# A minibinder for the 2OG-Fe(II) oxygenase of Elongatibacter sediminis

Target, the 2OG-Fe(II) oxygenase: MPVIDTREWGFDDKIEIHFPTTVLERVHRGCDALNETLYQLLVKLAGQYRNDRQENAVYSGRISTRGGYQTAHHRNFLERPDPAIAEFRERILEPAITHYLHEVFGPPASSIKPWIMGWANLLSEGDWQAPHMHPTPGNLASGVYYVHLPQGAEPPQGWIEFLNPHPAAVQHGATLTRRLEPQSGKLLLFPPYHIHYVHPFRGSGERAIIAFDVLRERPALGMVF

Starting binder: GGFDFFKSKQYKNDIKTDVNATVSQWRNDFPGSSVKLKESELKDFKKTLAETAKEKFKLAAKAAGASKEIIKDIEKFFDELGK

Co-folded model of the target and the binder:
Amino acid sequence: MPVIDTREWGFDDKIEIHFPTTVLERVHRGCDALNETLYQLLVKLAGQYRNDRQENAVYSGRISTRGGYQTAHHRNFLERPDPAIAEFRERILEPAITHYLHEVFGPPASSIKPWIMGWANLLSEGDWQAPHMHPTPGNLASGVYYVHLPQGAEPPQGWIEFLNPHPAAVQHGATLTRRLEPQSGKLLLFPPYHIHYVHPFRGSGERAIIAFDVLRERPALGMVF
Amino acid sequence: GGFDFFKSKQYKNDIKTDVNATVSQWRNDFPGSSVKLKESELKDFKKTLAETAKEKFKLAAKAAGASKEIIKDIEKFFDELGK
Repeated sequence: MPVIDTREWGFDDKIEIHFPTTVLERVHRGCDALNETLYQLLVKLAGQYRNDRQENAVYSGRISTRGGYQTAHHRNFLERPDPAIAEFRERILEPAITHYLHEVFGPPASSIKPWIMGWANLLSEGDWQAPHMHPTPGNLASGVYYVHLPQGAEPPQGWIEFLNPHPAAVQHGATLTRRLEPQSGKLLLFPPYHIHYVHPFRGSGERAIIAFDVLRERPALGMVF
Repeated sequence: GGFDFFKSKQYKNDIKTDVNATVSQWRNDFPGSSVKLKESELKDFKKTLAETAKEKFKLAAKAAGASKEIIKDIEKFFDELGK
């Protein structure tokens, strides 16, 4: 039987989100032992950082970090043979990246075999990261994992802050920035073109993180940057 | 060519407003804190923010087929903004 629509005047809505800037914020539980092992590894490497500093200077001075220690950029921290790094990759990093890529790219993401390039930072009181993004061709996502946090820092000290990608946010009453609270065991994933920076902090101890880029594939011909 | 909207004086003023507001917010994010940012750190922040924005705008403009004149305009604008 035909259905006759006798409704009075009305309307139907559809709300769409176009070109979202997708950020995953994942808080892991049960990872204190792993994080402590990773932290002690970073403290040990920072004690040796003279060699990493020399190597980083050879490959490029384009470093957003101000002060602190960063692992040698060309040696891919995530490919180190340490059991804790393998555990981090398998239990934390790879599952989150798989989920994020499916959220951003949908079913086609299942055919992507990404290559993950990682490095780590150890920042002390007063250190910070200048504004930057991750423009490497083929980069699908960038991210950070919080290994260890300083004590006594007050918000927004040591927080990552993202700039609204809309070029006229103030004029149109849009939020200018978004900052995210750090937490040991938290993983962030975000688009590589999402401009961000890290506030300096006061407090005792270090801000220890593992950062990474998720490339569509391993660079051909051994080219790494 | 593409990206011609960047010629707009109003559009440039809006970008400038956003950058200056971001720098001001970054400077003032520690109310009641003993942490004072050095002038060199504020200059570094502003310069790197402008340089990062320049790179992003140049990438978008090139993808849109922008003329060499537009690319130069972008470079000039952000270089001045970052001073």

Every statement about binding here is inferred from computed structures, and nothing has been measured.

## Contacts along the binder's two helices

The first variant, L59F, is predicted to leave binding about the same. L59, in the binder's second helix, only grazes the target's M133 and P135. Phenylalanine rests against both more fully, but the added nonpolar contact brings no evident gain. The starting design remains the template, the best design so far and the basis for the next variant.

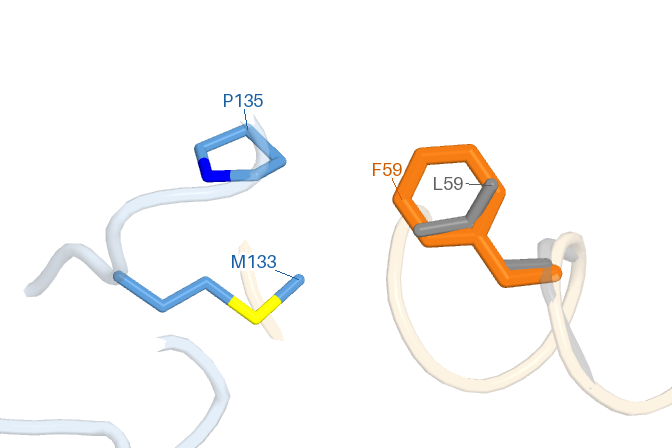
L59F beside the target's M133 and P135, with the old side chain in gray, the new one in orange and target residues in blue. Dashes in these pictures mark polar contacts in a single prediction; the description keeps to bonds found in a majority of the models.

Y11W, in the first helix, is predicted to diminish binding and is dropped. Tyrosine lies against the target's P167, whereas tryptophan finds no lasting contact, and the binder's E55 also loses touch with target P135. Aromatic rings often sit well on proline, but this bulkier one apparently cannot take up the same position.

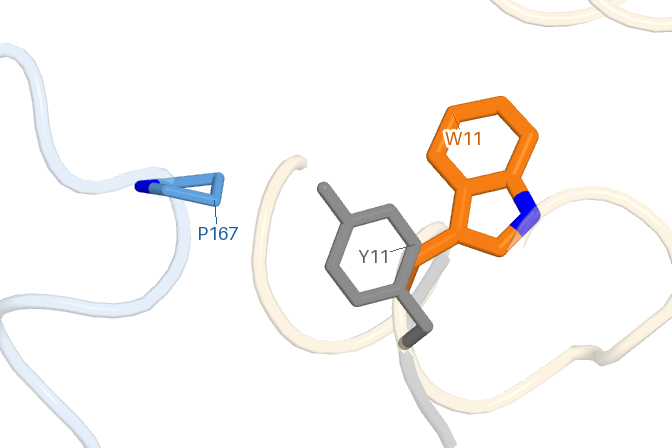
Y11W and the target's P167.

The substitution F30H is predicted to boost binding. At the end of the first helix, phenylalanine touches the target's P156 and H199, while histidine lies against P200. Contacts shift farther along the helix too, where binder D14 gains a hydrogen bond to target Q171. A smaller, more polar ring may let the helix settle better. This variant becomes the template.

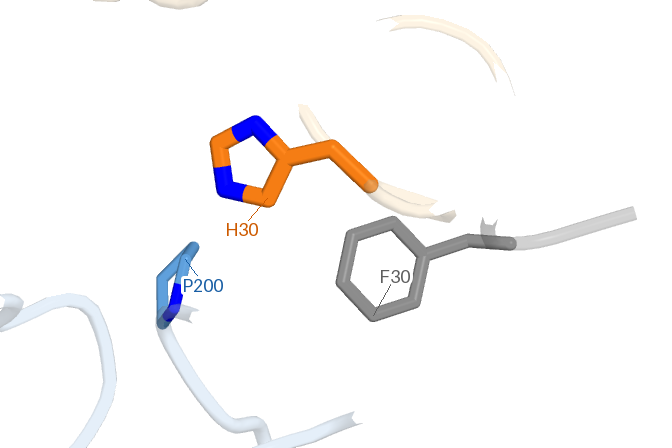
F30H near the target's P200, with the old binder laid onto the new pose.

With D14N, predicted binding holds steady, and the template stays. The binder's aspartate touches A168 and Q171 in a target helix and hydrogen-bonds to Q171. Asparagine keeps that bond and the A168 contact, which suggests that the negative charge is dispensable.

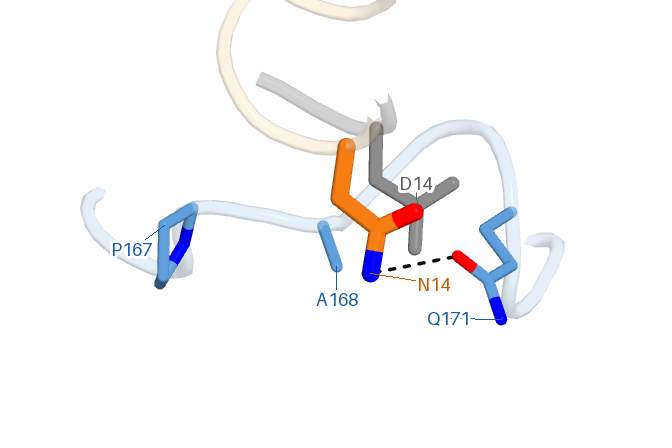
D14N with the target's P167, A168 and Q171.

## Around the target's W128 and P131

F45L is predicted to diminish binding sharply and is discarded. From the binder's second helix, F45 meets the target's W128, P131 and Y197, a group of rings well suited to an aromatic partner. Leucine reaches W128 and P131 but not Y197. It is still hydrophobic, so the likely problem is that a smaller, branched side chain fills the space less well than a flat ring.

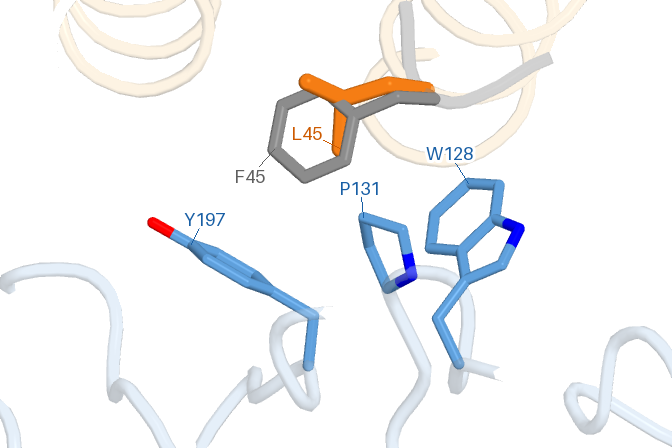
F45L with the target's W128, P131 and Y197.

Made together, D18V and T52W are also predicted to diminish binding greatly. In the first helix, D18 hydrogen-bonds to the target backbone at A168 and A169. Valine cannot do so, and instead touches P167, V170 and L176. In the second helix, T52 bonds to the backbone of target P131 and nestles against H132, M133 and I195. Tryptophan retains a bond to P131 and reaches R62 and P135, but leaves I195.

The lost bonds or the added bulk could be responsible, and the pair does not tell us which. Neither substitution is kept.

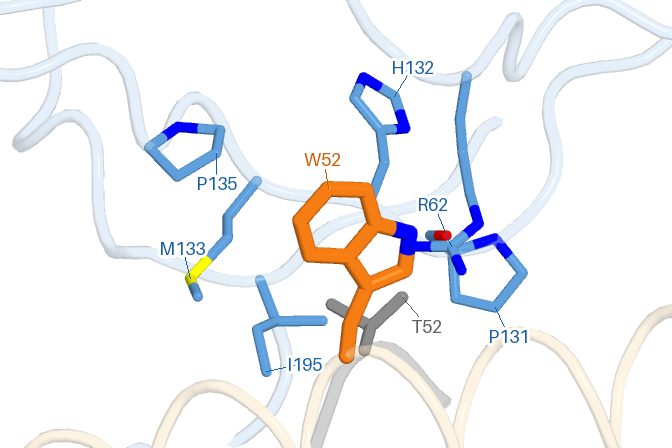
T52W among the target's R62, P131, H132, M133, P135 and I195.

For W26F, the prediction is a boost in binding. Tryptophan in the binder's first helix contacts the target's W128, Y197, H199 and P200, and phenylalanine keeps all but H199. Meanwhile V35, in the binder's connecting loop, gains contact with target F201 and R202. The smaller ring may preserve the aromatic packing while letting that loop approach. The template now carries F30H and W26F.

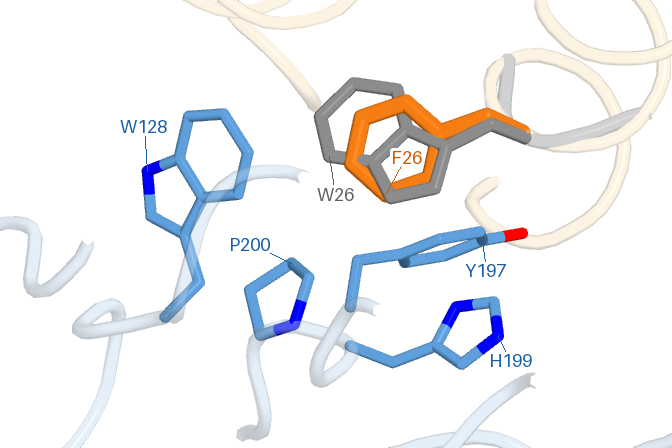
W26F with the target's W128, Y197, H199 and P200.

## The target's 167–171 helix and the surface near P131

D14T makes no appreciable difference to predicted binding and is not adopted. Threonine stays against the target's A168 but gives up aspartate's contact and hydrogen bond with Q171. That bond therefore seems to contribute little, as is common when water can substitute for a polar partner.

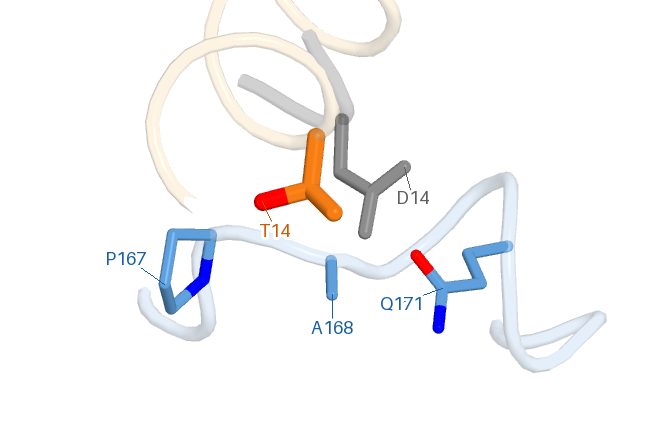
D14T beside the target's P167, A168 and Q171.

L49E is predicted to diminish binding severely, and the template is unchanged. L49, in the second helix, sits against the target's nonpolar P131 and L163. With glutamate there, the binder cannot be placed reliably, so its new contacts are unknown. A plausible cause is the cost of pulling a charge out of water and into hydrophobic surroundings.

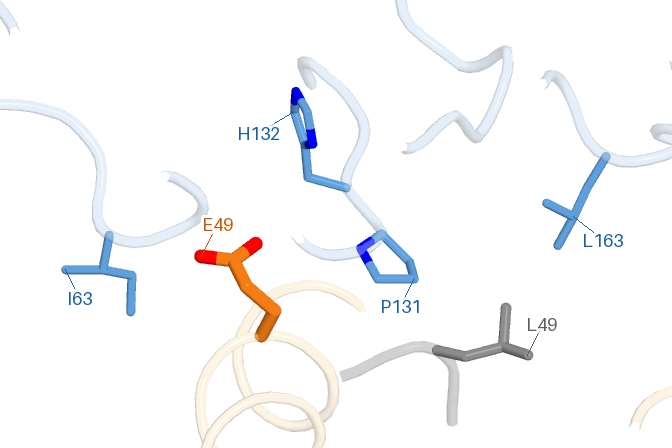
L49E laid onto the earlier design's pose, with the target's I63, P131, H132 and L163.

F45Y likewise is predicted to diminish binding by a wide margin and is set aside. Phenylalanine fits against the target's W128, P131 and Y197, but the tyrosine variant yields no trustworthy arrangement of the complex. Tyrosine differs only by a hydroxyl, which may be too long or too polar for this site.

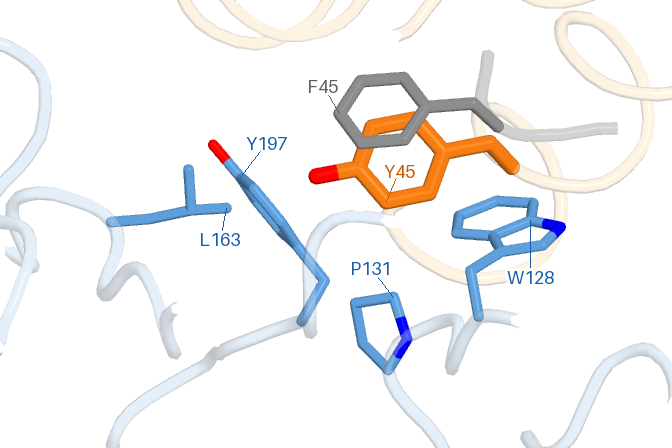
F45Y with the target's W128, P131, L163 and Y197.

The pair D18M and P31E is predicted to boost binding. Methionine trades aspartate's hydrogen bonds to the target backbone at A168 and A169 for nonpolar contact with L163 and P167. Nearby, binder T22 gains contact with target L163, and binder A21 and Q25 with target L176. Loop position 31 has no lasting target contact as either proline or glutamate.

A long, flexible hydrophobic side chain plausibly suits this surface, but P31E could matter by altering the loop, so neither substitution can take the credit alone. Both join the template.

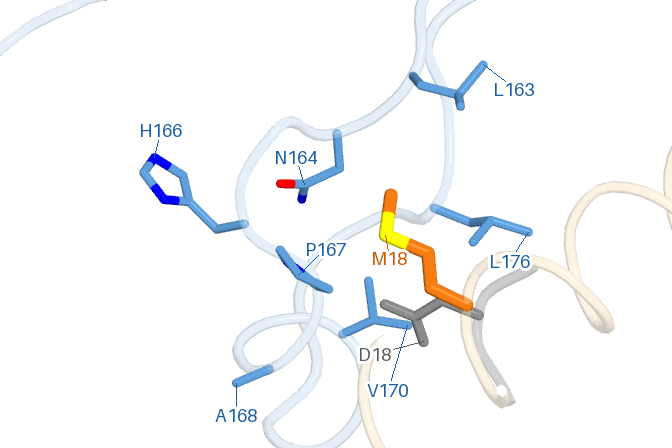
D18M with the target's L163, N164, H166, P167, A168, V170 and L176.

## The patch formed by W128, P131 and Y197

On this new template, F45L is again predicted to diminish binding, though less steeply, and is not kept. This time leucine touches the target's W128, P131 and Y197, just as phenylalanine does, so losing Y197 cannot be the whole explanation. Elsewhere, binder T22 parts from target L163, and binder S34 from target Q157 and R202. The shape at position 45 may influence how the whole binder sits.

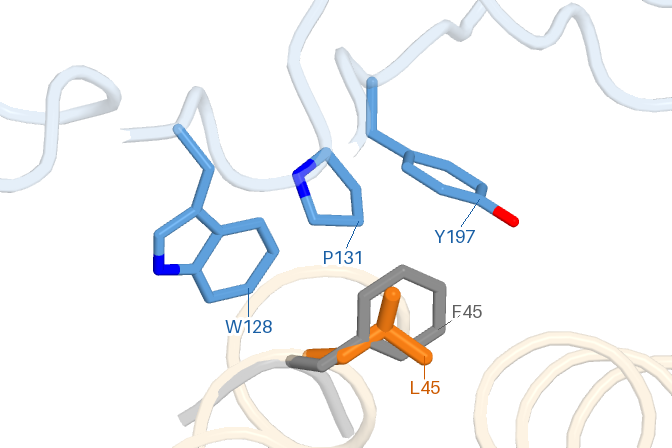
F45L on the updated template, with the target's W128, P131 and Y197.

Repeating F45Y is also predicted to diminish binding, by less than before, and the template keeps F45. Tyrosine now contacts the same target rings as phenylalanine. Binder T48 gains a hydrogen bond to target R66, but the binder's S34 and V35 lose their hold on target Q157. Making room for the hydroxyl may displace the loop.

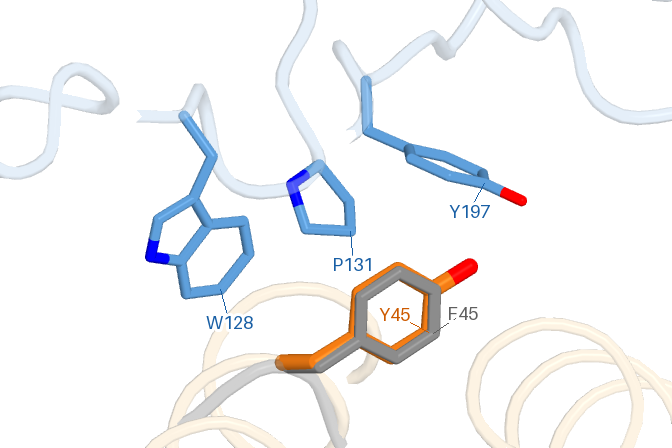
F45Y on the updated template, with the target's W128, P131 and Y197.

## From the target's strands to its helix and loops

Q25E is predicted to diminish binding and is not carried forward. Q25, in the first helix, hydrogen-bonds to the target's E161 and T177 and leans on L176. Glutamate keeps the T177 and L176 contacts and forms a salt bridge with R179. However, it cannot donate a hydrogen bond to E161 and places a negative charge next to it. That repulsion and the lost bond probably outweigh the salt bridge.

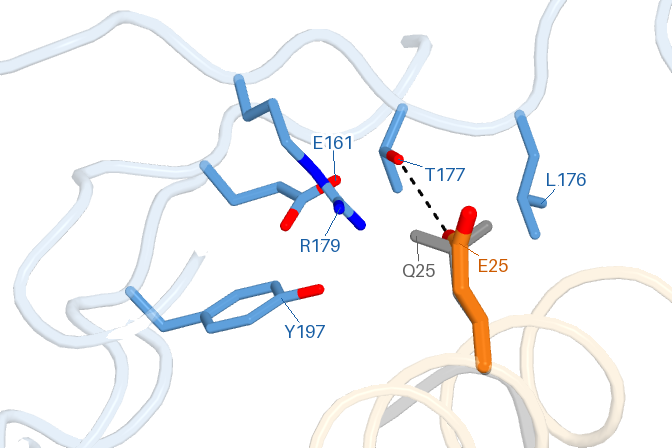
Q25E with the target's E161, L176, T177, R179 and Y197.

Predicted binding is essentially unchanged by T17S, as is the template. The binder's threonine merely brushes target Q171, and serine makes no persistent contact. There seems to be little to lose by removing a methyl group here.

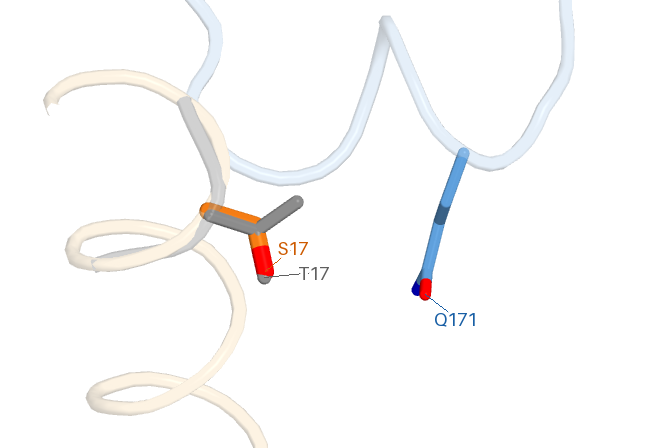
T17S near the target's Q171.

T22Y combined with K56L is predicted to diminish binding. T22, in the first helix, touches the target's L163. Tyrosine adds L176, T177 and a hydrogen bond to the backbone of N164, while binder Q25 loses its bond to target E161. K56, in the second helix, lies along target M133 and I195 and bonds to the backbone of Y193, whereas leucine retains only M133.

Tyrosine may crowd its neighbors, or leucine may lack lysine's reach and polar tip. Their effects cannot be separated, and both are dropped.

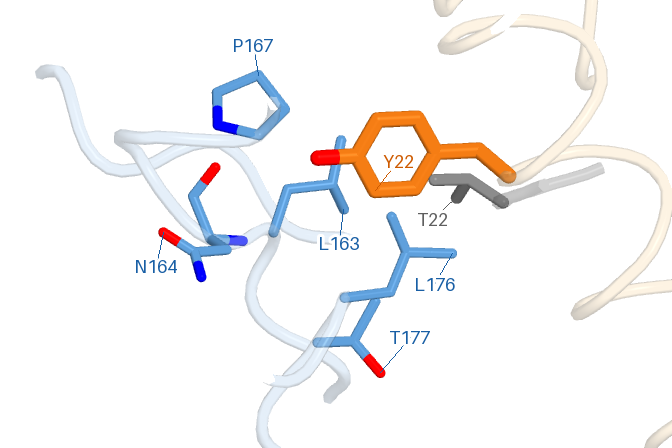
T22Y with the target's L163, N164, P167, L176 and T177.

D14M leaves predicted binding about level, so the template keeps aspartate. Methionine touches the target's A168 and Q171, without aspartate's P167 contact or hydrogen bond to Q171. Taken with asparagine and threonine, this suggests that position 14 accepts quite different chemistries.

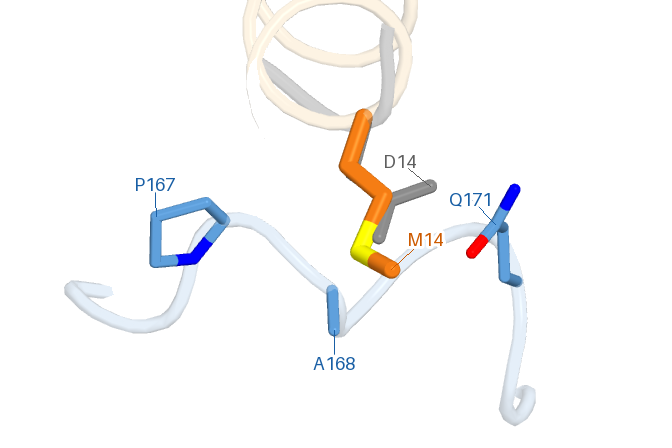
D14M with the target's P167, A168 and Q171.

L49R is predicted to diminish binding drastically and is not retained. Arginine touches the target's P131 and L163, as leucine does, but brings a charged group with no evident partner. Binder T22 also loses target L163, and the binder loop loses target Q157. Since glutamate fares badly too, this site probably disfavors charge of either sign.

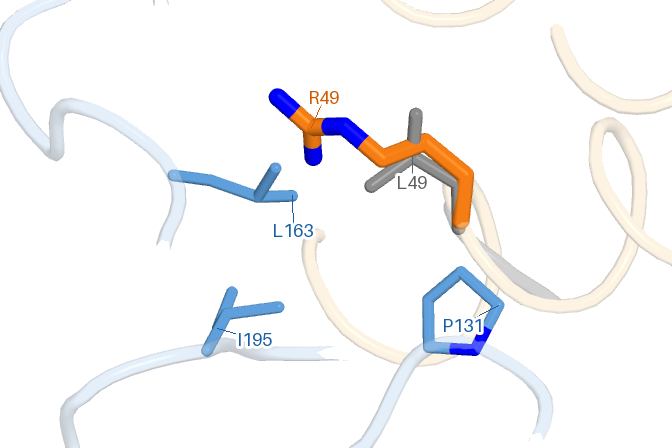
L49R with the target's P131, L163 and I195.

## The whole interface

The best design carries D18M, W26F, F30H and P31E. It is predicted to bind far better than the start, and its interface is modelled with confidence.

Final binder: GGFDFFKSKQYKNDIKTMVNATVSQFRNDHEGSSVKLKESELKDFKKTLAETAKEKFKLAAKAAGASKEIIKDIEKFFDELGK

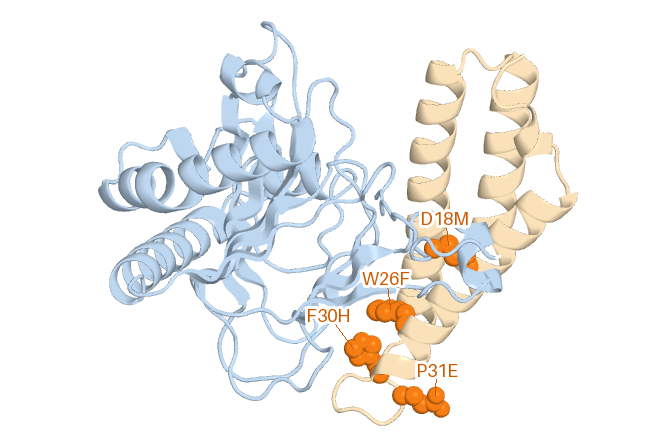
The final complex, with the target in pale blue, the binder in pale orange and the side chains that differ from the start as orange spheres.

The predictions favor a closely fitted hydrophobic center, with the binder's F45 against the target's W128, P131 and Y197, and its L49 against P131 and L163. Beside these, they prefer phenylalanine to tryptophan at binder position 26, and histidine to phenylalanine at 30. In the final model, H30 touches target P200 and hydrogen-bonds to H199. Methionine at 18, against target L163 and P167, is favored in combination with E31.

Around this center, the models favor a neutral hydrogen-bond donor, Q25, facing target E161. Binder T52 and K56 bond to the target backbone and are reasonable to keep, although neither is changed in isolation. Positions 14, 17 and 59 tolerate the substitutions tried.

The predictions argue against charge at 49, leucine or tyrosine at 45, glutamate at 25 and tryptophan at 11, as well as the pairs D18V with T52W and T22Y with K56L. Overall, they favor matching shape and polarity to each part of the target over simply adding bulk or contacts.